# Tuning an antibody Fv against ribosomal protein L7ae

The surface covered by this antibody consisted mainly of two helical stretches and an adjoining loop, where lysines lay among hydrophobic and polar side chains. It belonged to the 50S ribosomal protein L7ae of an unclassified Sulfurihydrogenibium, and the sequence used may represent a single domain. All structures here were modeled, and every binding outcome is a computed prediction rather than a measurement.

Target sequence: MDLEAEKKVVSLLQFAYKSGKLRFGYENLHKLKGRYFLILAKDLSGNTKKNILKLNKFEIYFFKNKQELGKIFGKNNVGVIAVLEDNLGREIKRFLKG

Starting Fv: VH: EVKLEESGGGLVQPGGSMKLSCAASGFTFSDYSMDWVRQSPEKGLEWVAEIKDKTFGYAIHYAESVKGRFTVSRDDSKSSVYLQMNSLRAEDTGIYYCSGAYYEYWGQGTLVTVSA VL: QVVLTQSPGIMSASPGEKVTITCSASSSVNAMYWFQQKPGTSPKLWIYSTSILESGVPARFRGSGSGTSYSLTISRMEAEDAATYYCQQNSLDSATFGGGTKLEIK

Co-folded model of the target and the binder:
Amino acid sequence: MDLEAEKKVVSLLQFAYKSGKLRFGYENLHKLKGRYFLILAKDLSGNTKKNILKLNKFEIYFFKNKQELGKIFGKNNVGVIAVLEDNLGREIKRFLKG
Amino acid sequence: EVKLEESGGGLVQPGGSMKLSCAASGFTFSDYSMDWVRQSPEKGLEWVAEIKDKTFGYAIHYAESVKGRFTVSRDDSKSSVYLQMNSLRAEDTGIYYCSGAYYEYWGQGTLVTVSA
Amino acid sequence: QVVLTQSPGIMSASPGEKVTITCSASSSVNAMYWFQQKPGTSPKLWIYSTSILESGVPARFRGSGSGTSYSLTISRMEAEDAATYYCQQNSLDSATFGGGTKLEIK
């Protein structure tokens, strides 16, 4: 992923956050209503990553580390982001694909 | 060494009841959801029920074919999951497996035969 | 409820042949499990999250697909790969299995 695509993903994620289109944390994945895909931090622990992937419920994209993701949203570490797959979410996914 | 061991299967008449047990060891049972899956020559593999761990509020889901007749439960202090089966039908005949940690672990299965 | 249709139901392959088993979903799903089962044994998780091989699964196996079309591919058939393969989805709160594909060695 080039630097320009990375900047667009960050900007779109910030907009999605302000619009209430994101959910955070592994513990909230079972509560999701609607169609979501996941963004996982690249430094997510091996066990947490394995457990999420073994849920077998989501398309998965890896982006940045936990500290970097947290900074995007004014939070501490962020490991797991569920993104609502509306028009904005599909645009985010398009840039994550490259 | 992870082990899952099902028990409680056998012969039962249509309309009868039976309770299956699955004892787990070798992993942190309370951290993982547990599933019941059955298998028959006629239908192949068929998912029956899921009970999630505490992180997911012990949420329970059933296949439509067993809803209202079967009850799944778990006891984390005994590392065990159970399947209470009521109003049994011939179509419930099969090998019943318990499976854990998102299908990473499987028991050997216990045979349930529903026959007049 | 999502119906999974596997094709073929039964097939044979010689050692070294490429094998492709397909799994078609009646509506779009997000990911696919694959299981291997040999006679007299429990199913084994083989592939999860569409394309990730379970620990101990040979690298000659590959999973792929999206939406309604998924496949398991063996790049070079080995005798030990003879088994029945099942796909399974749980994108909704009701999991379903495919009918299975019995893979035999010639």
């Amino acid at each position: 992923m080039d630097l320009e695509a990375e900047k667009k993903v960050v900007s779109l994620l910030q907009f999605a956050y302000k619009s209430g289109k994101l959910r955070f944390g592994y513990e909230n994945l079972h509560k999701l209503k609607g169609r979501y895909f996941l963004i996982l931090a690249k430094d997510l622990s091996g066990n947490t990553k394995k457990n999420i992937l073994k849920l077998n419920k989501f398309e998965i994209y890896f982006f940045k580390n936990k500290q970097e993701l947290g900074k995007i949203f004014g939070k501490n570490n962020v490991g797991v982001i569920a993104v609502l797959e509306d028009n904005l979410g599909r645009e985010i996914k398009r840039f994550l694909k490259g | 060494e992870v082990k899952l061991e099902e028990s409680g299967g056998g012969l039962v008449q249509p309309g009868g009841s039976m309770k299956l047990s699955c004892a787990a060891s070798g992993f942190t049972f309370s951290d993982y959801s547990m599933d019941w899956v059955r298998q028959s020559p006629e239908k192949g593999l068929e998912w029956v029920a899921e009970i999630k761990d505490k992180t997911f509020g012990y949420a329970i889901h059933y296949a439509e074919s067993v809803k209202g007749r079967f009850t799944v439960s778990r006891d984390d202090s005994k590392s065990s999951v159970y399947l209470q089966m009521n109003s049994l039908r011939a179509e419930d005949t099969g090998i019943y497996y318990c499976s854990g940690a998102y299908y990473e672990y499987w028991g050997q299965g216990t045979l349930v035969t529903v026959s007049a | 409820q999502v119906v999974l249709t596997q094709s073929p139901g039964i097939m044979s392959a010689s050692p070294g042949e490429k094998v492709t088993i397909t799994c078609s979903a009646s509506s779009s799903v997000n990911a696919m499990y694959w299981f291997q089962q040999k006679p007299g044994t429990s199913p084994k998780l083989w592939i999860y999250s569409t394309s990730i091989l379970e620990s101990g699964v040979p690298a000659r196996f590959r999973g792929s697909g999206s939406g309604t079309s998924y496949s398991l591919t063996i790049s070079r058939m080995e005798a030990e790969d003879a088994a029945t393969y099942y796909c399974q989805q749980n994108s909704l709160d009701s999991a379903t299995f495919g009918g299975g594909t019995k893979l035999e060695i010639k």

Residues are numbered sequentially along each chain, not by an antibody numbering scheme. In the starting model, the heavy chain lay against target Y26, E27 and H30 and reached the helix spanning K50 to L55. The light chain covered the end of that helix, loop residues N56 to F58, and R35. Each round mutated the baseline, meaning the best design up to that point.

## Round 1: Heavy-chain Y102->F

Heavy-chain Y102, in CDR-H3, hydrogen-bonded to target Y26 and packed against N51, K54 and L55. Y102->F was expected to weaken binding severely, and the baseline stood. No reliable pose emerged. Phenylalanine keeps the ring but lacks the hydroxyl, which suggests that the polar tip mattered here.

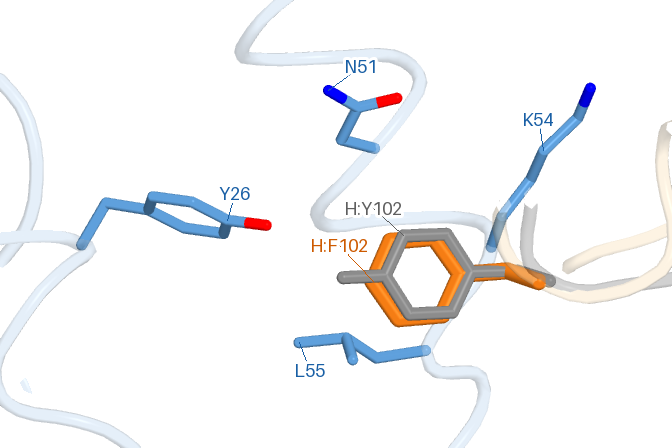
Heavy-chain Y102->F near target Y26, N51, K54 and L55, with the old side chain gray, the new one orange and target residues blue. Dashes in these pictures mark polar contacts in a single prediction; only those that persist from model to model count as bonds in the text.

## Round 2: Heavy-chain E104->T

Heavy-chain E104, also in CDR-H3, formed salt bridges with target K50 and K54. Our calculations indicated that E104->T favored complex formation, and it entered the baseline.

The threonine hydrogen-bonded to K54, and the salt bridges were gone. Exposed ion pairs often gain little once the cost of shedding water and restraining long side chains is paid, so a compact polar residue may have been the more economical partner.

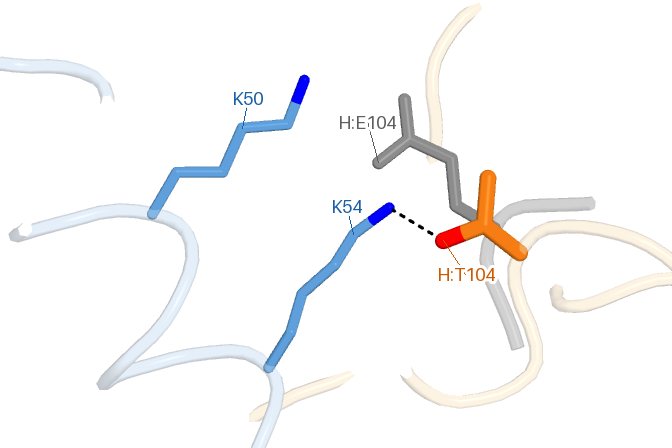
Heavy-chain E104->T with target K50 and K54.

## Round 3: Light-chain L92->G

Light-chain L92, in CDR-L3, only grazed target K57 in the baseline. Compared with that design, L92->G was predicted to enhance affinity, and it was kept.

The glycine backbone hydrogen-bonded to K57, and light-chain N90 gained a hydrogen bond to target N56. Less favorably, heavy-chain K52 came near the like-charged K57, and heavy-chain F56 lost its packing on target E27. Glycine's flexibility probably let CDR-L3 settle against the target loop.

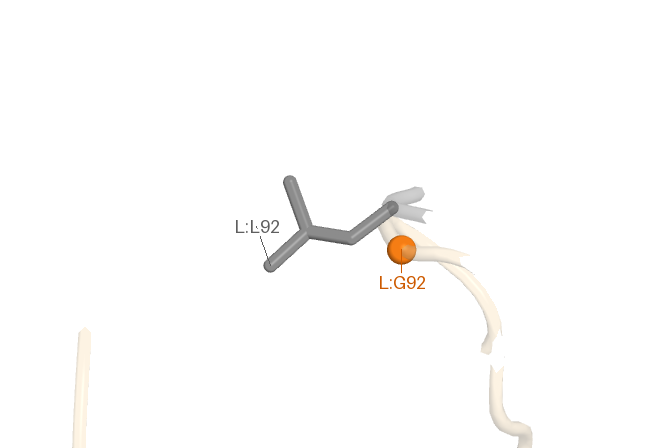
Light-chain L92->G, with no target residue near enough to be drawn.

## Round 4: Light-chain S91->M

Light-chain S91, in CDR-L3, made only glancing contact with target K57. S91->M was expected to leave binding about the same, so it was not adopted. The methionine merely brushed target R35, apparently finding no hydrophobic surface to bury itself against.

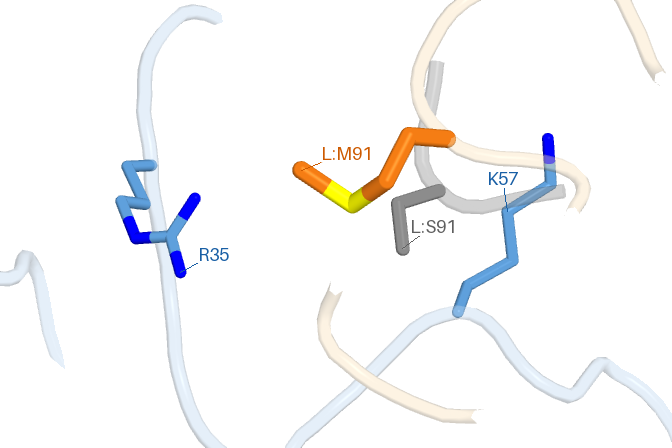
Light-chain S91->M with target R35 and K57.

## Round 5: Light-chain S91->P

The same light-chain serine, at the fringe of target K57, was next replaced with proline. Our calculations indicated that S91->P strongly disfavored complex formation, and serine stayed.

The model found no convincing pose. Since methionine was tolerated, the likely problem lay in the backbone. Proline restricts it and removes an amide hydrogen, here between light-chain N90 and G92, which both bonded to K57 through their backbones.

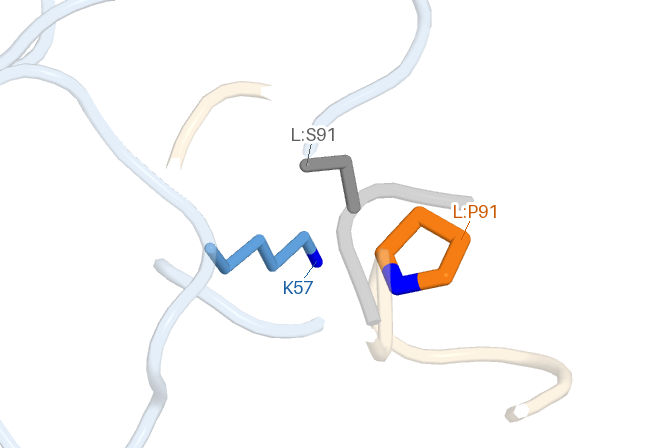
Light-chain S91->P with target K57.

## Round 6: Light-chain Y33->T

Light-chain Y33, in CDR-L1, hydrogen-bonded to the backbone of target K54 and packed against N56. Relative to the baseline, Y33->T was predicted to reduce affinity sharply, and it was discarded.

Threonine hydrogen-bonded to N56 but lost the link to K54. Light-chain N90 also lost its hydrogen bond and packing with N56, while heavy-chain K52 moved away from target K57. The short side chain probably could not replace tyrosine's combination of reach and flat packing surface.

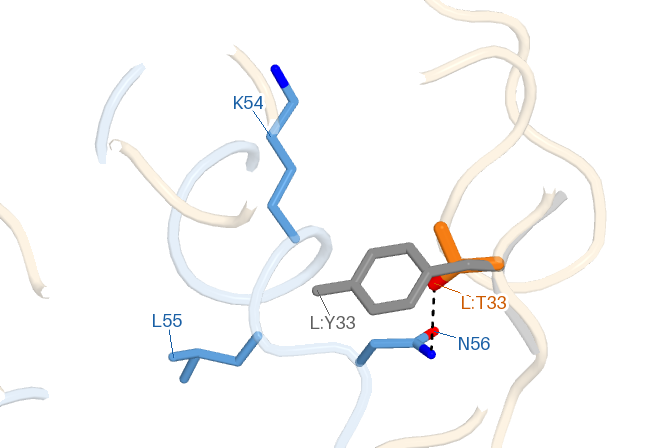
Light-chain Y33->T with target K54, L55 and N56.

## Round 7: Light-chain Y33->W

Tryptophan then took the place of light-chain Y33, the partner of target N56 and the K54 backbone. Y33->W was expected to weaken binding greatly, leaving the baseline unchanged.

No dependable complex was obtained. The indole is bulkier and holds its hydrogen-bond donor in a different place. With threonine also disfavored, the site seemed to need tyrosine's particular shape and hydroxyl.

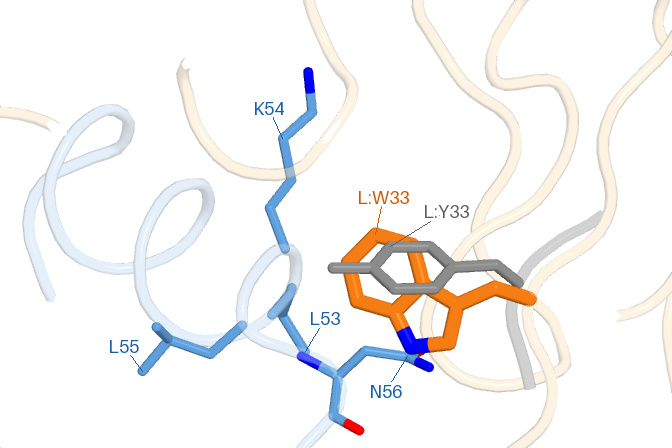
Light-chain Y33->W, laid onto the earlier design's pose, with target L53, K54, L55 and N56.

## Round 8: Light-chain A31->H, Y48->R and N90->K

On the light chain, A31 packed against target N56, and framework residue Y48 against L53 and K54. N90 hydrogen-bonded to N56, K57 and the L55 backbone. Our calculations indicated that A31->H, Y48->R and N90->K together strongly disfavored complex formation, and none was kept.

The pose became uncertain. Adding positive charge beside a lysine-rich surface was a plausible cause, as was disrupting the N90 hydrogen bonds, but the effects could not be separated.

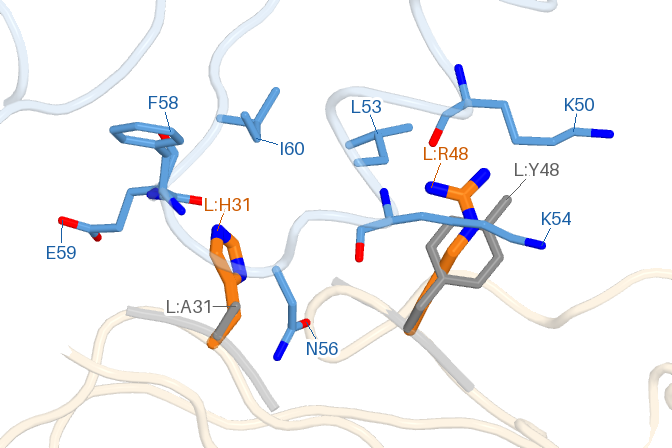
Light-chain Y48->R and A31->H, laid onto the earlier design's pose, with target K50, L53, K54, N56, F58, E59 and I60.

## Round 9: Heavy-chain G57->T, A101->P and Y102->N

On the heavy chain, G57 had no consistent target contact, A101 skimmed target K54, and Y102 packed against N51, K54 and L55. Compared with the baseline, G57->T, A101->P and Y102->N were jointly predicted to reduce affinity drastically and were set aside.

The Fv could not be placed with confidence. Losing the tyrosine ring may have been enough, although the other mutations could have distorted their loops.

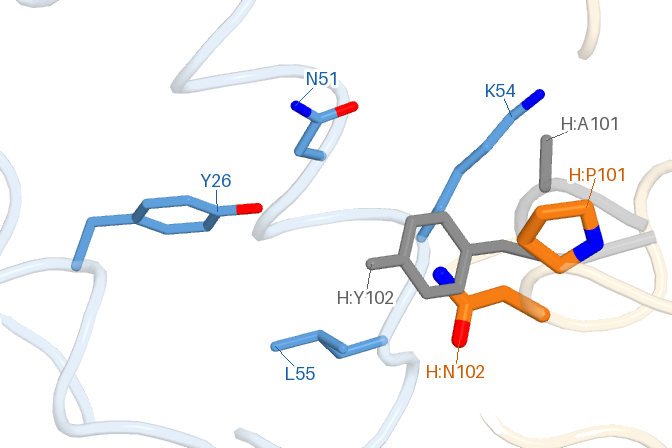
Heavy-chain Y102->N and A101->P with target Y26, N51, K54 and L55.

## Round 10: Light-chain A31->L

Light-chain A31, in CDR-L1, rested against target N56. A31->L was expected to improve binding, and it joined the baseline.

Leucine packed against N56, K57 and F58, and its backbone hydrogen-bonded to N56. It seemed to take over the K57 and F58 packing that light-chain N30 lost. Light-chain S49 gained a hydrogen bond to the target L53 backbone, heavy-chain F56 regained target E27, and heavy-chain K52 drew away from target K57. Both added hydrophobic contact and this wider adjustment may have helped.

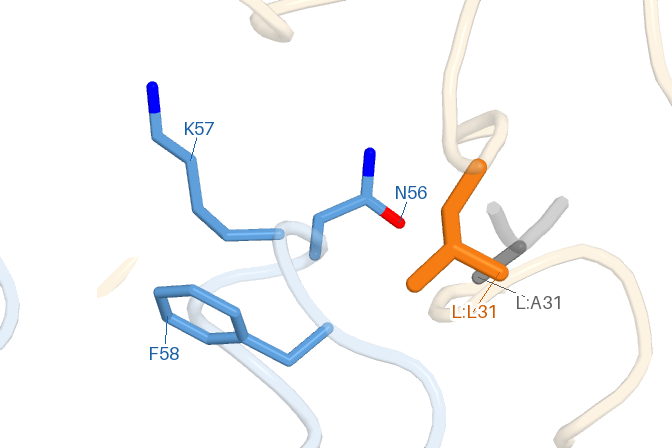
Light-chain A31->L with target N56, K57 and F58.

## Round 11: Heavy-chain T104->R, light-chain L31->S and Y33->S

Heavy-chain T104 hydrogen-bonded to target K54. Light-chain L31 covered target N56 to F58, and light-chain Y33 engaged N56 and the K54 backbone. Our calculations indicated that T104->R, L31->S and Y33->S together heavily disfavored complex formation, so the baseline held.

No trustworthy pose resulted. Arginine may have repelled K54, and the serines offered little packing surface, but no single cause was isolated.

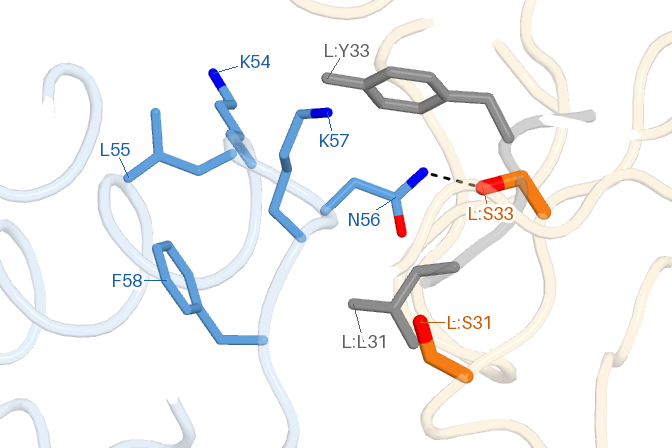
Light-chain L31->S and Y33->S with target K54, L55, N56, K57 and F58.

## Round 12: Heavy-chain Y102->S, light-chain Y48->T and S91->D

Heavy-chain Y102 bonded to target Y26 and lay against N51, K54 and L55. Light-chain Y48 covered target L53 and K54, while light-chain S91 scarcely met K57. Against the baseline, the set of Y102->S, Y48->T and S91->D was predicted to reduce affinity steeply, and it was dropped.

The model settled on no clear pose. Removing aromatic rings from around K54 was a likely contributor, while the aspartate's own effect remained unknown.

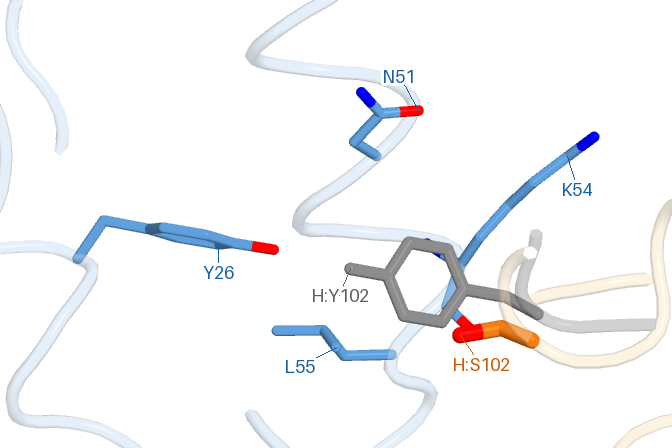
Heavy-chain Y102->S, laid onto the earlier design's pose, with target Y26, N51, K54 and L55.

## Round 13: Heavy-chain F56->Y and Y102->F, light-chain S91->P

Heavy-chain F56, in CDR-H2, packed against target Y26, E27 and H30. Heavy-chain Y102 contacted target Y26, N51, K54 and L55, and light-chain S91 lay at the edge of K57. F56->Y, Y102->F and S91->P together were expected to weaken binding severely and were not retained.

There was no credible pose. Y102->F and S91->P had each been strongly disfavored alone, so this round revealed little about F56->Y.

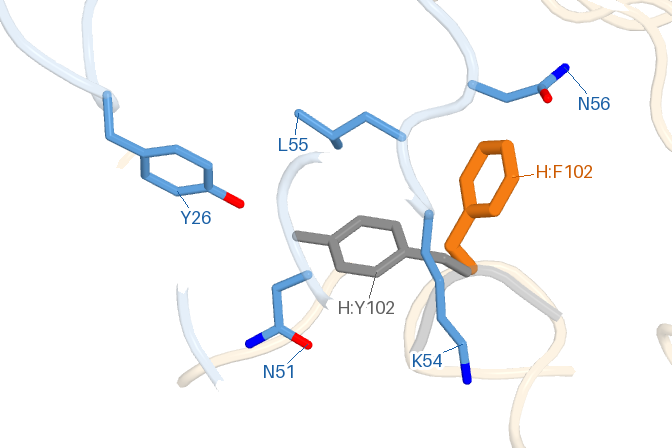
Heavy-chain Y102->F, laid onto the earlier design's pose, with target Y26, N51, K54, L55 and N56.

## Round 14: Heavy-chain F56->K

Heavy-chain F56 lay across target Y26, E27 and H30. Our calculations indicated that F56->K strongly disfavored complex formation, and phenylalanine remained.

The complex could not be modeled reliably. Although lysine could in principle pair with E27, the result suggested that this patch needed a broad nonpolar face more than a complementary charge.

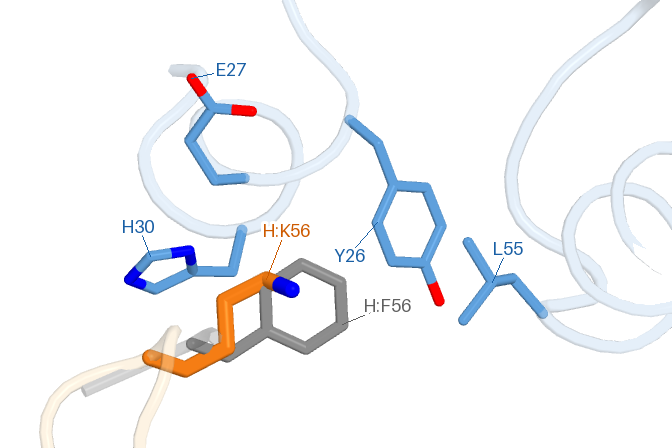
Heavy-chain F56->K, laid onto the earlier design's pose, with target Y26, E27, H30 and L55.

## Round 15: Heavy-chain Y102->D

Heavy-chain Y102 bridged target Y26 and the helix bearing N51, K54 and L55. Compared with the baseline, Y102->D was predicted to reduce affinity greatly, and it was rejected.

No well-defined pose appeared. Aspartate lacks the ring and would place a charge beside hydrophobic L55. Taken with Y102->F, this suggested that both ring and hydroxyl were useful, although the bond to Y26 did not persist in every baseline model.

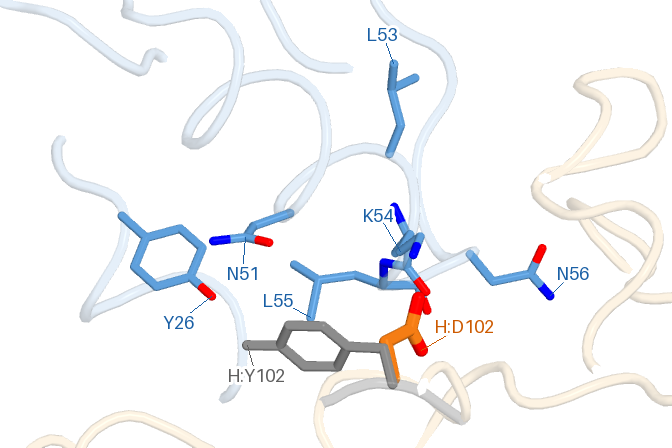
Heavy-chain Y102->D, laid onto the earlier design's pose, with target Y26, N51, L53, K54, L55 and N56.

## Round 16: Light-chain Y48->L

Light-chain Y48 packed against target L53 and K54 from the framework. Y48->L was expected to weaken binding substantially, so tyrosine stayed.

The predicted pose was unreliable. Hydrophobicity alone was apparently insufficient, perhaps because a flat ring covers a leucine and a lysine's aliphatic stem better than a branched side chain does.

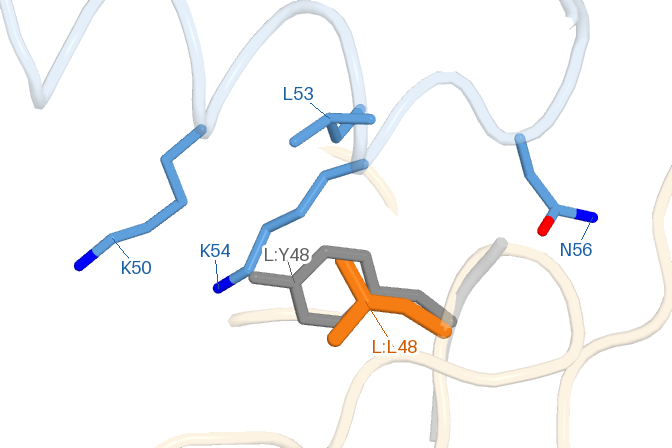
Light-chain Y48->L, laid onto the earlier design's pose, with target K50, L53, K54 and N56.

## Round 17: Light-chain L31->A, I52->Y and S94->T

On the light chain, L31 packed against target N56, K57 and F58, with a backbone hydrogen bond to N56. I52, in CDR-L2, touched target L53, and S94 had no stable target contact. Our calculations indicated that L31->A, I52->Y and S94->T together favored complex formation, and all were adopted.

The restored A31 packed only against N56, Y52 lay against L53, and T94 stayed clear of the target. Light-chain N30 regained packing on target K57, and heavy-chain F56 traded target E27 for L55. Light-chain S49 lost its bond to the L53 backbone, and heavy-chain K52 again approached K57. The larger ring at position 52 may have covered L53 better, but the contacts did not clearly explain the gain, and no mutation could be credited individually.

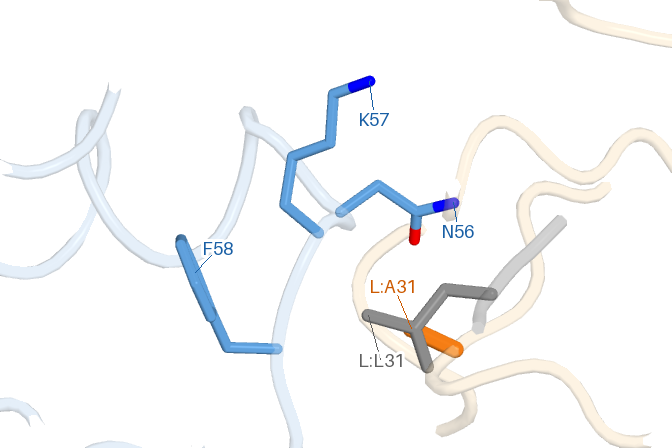
Light-chain L31->A with target N56, K57 and F58.

## The best design

The design from round 17 was the best overall, with a confidently modeled interface and far stronger predicted binding than the starting Fv. It carried heavy-chain E104->T and light-chain I52->Y, L92->G and S94->T, with light-chain position 31 back at alanine.

Final Fv: VH: EVKLEESGGGLVQPGGSMKLSCAASGFTFSDYSMDWVRQSPEKGLEWVAEIKDKTFGYAIHYAESVKGRFTVSRDDSKSSVYLQMNSLRAEDTGIYYCSGAYYTYWGQGTLVTVSA VL: QVVLTQSPGIMSASPGEKVTITCSASSSVNAMYWFQQKPGTSPKLWIYSTSYLESGVPARFRGSGSGTSYSLTISRMEAEDAATYYCQQNSGDTATFGGGTKLEIK

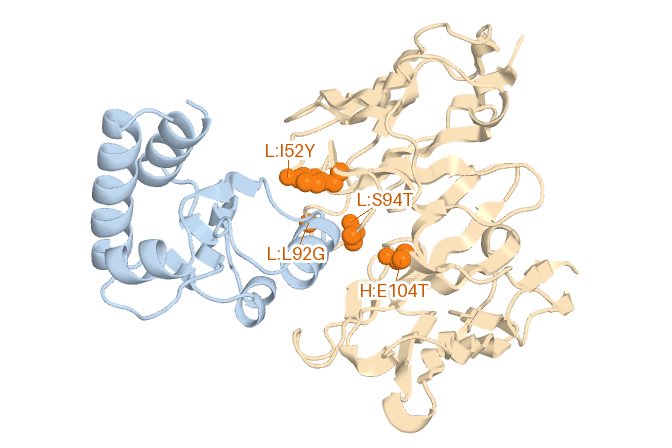
The final complex, with the target pale blue, the binder pale orange and side chains that differ from the start shown as orange spheres.

## What this target wants from a binder

The predictions favored aromatic residues around target L53 to N56, specifically tyrosine at heavy-chain 102 and light-chain 33 and 48. Every replacement tried at these positions, alone or in combination, was strongly disfavored. Heavy-chain F56 supplied a nonpolar face for target Y26 and H30 that lysine could not replace.

Around this core, the models preferred a small polar threonine to glutamate at heavy-chain 104, beside target K54, and glycine to leucine at light-chain 92, beside K57. The best design also kept light-chain E54 paired with target K54 and light-chain N90 hydrogen-bonded along L55 to K57, though neither was tested alone. Light-chain 31 accommodated alanine or leucine, depending on context, and light-chain 52 accommodated isoleucine or tyrosine against target L53.

The predictions argued against proline at light-chain 91, against shrinking or enlarging the core tyrosines and, more tentatively, against adding positive charge near the target's lysines.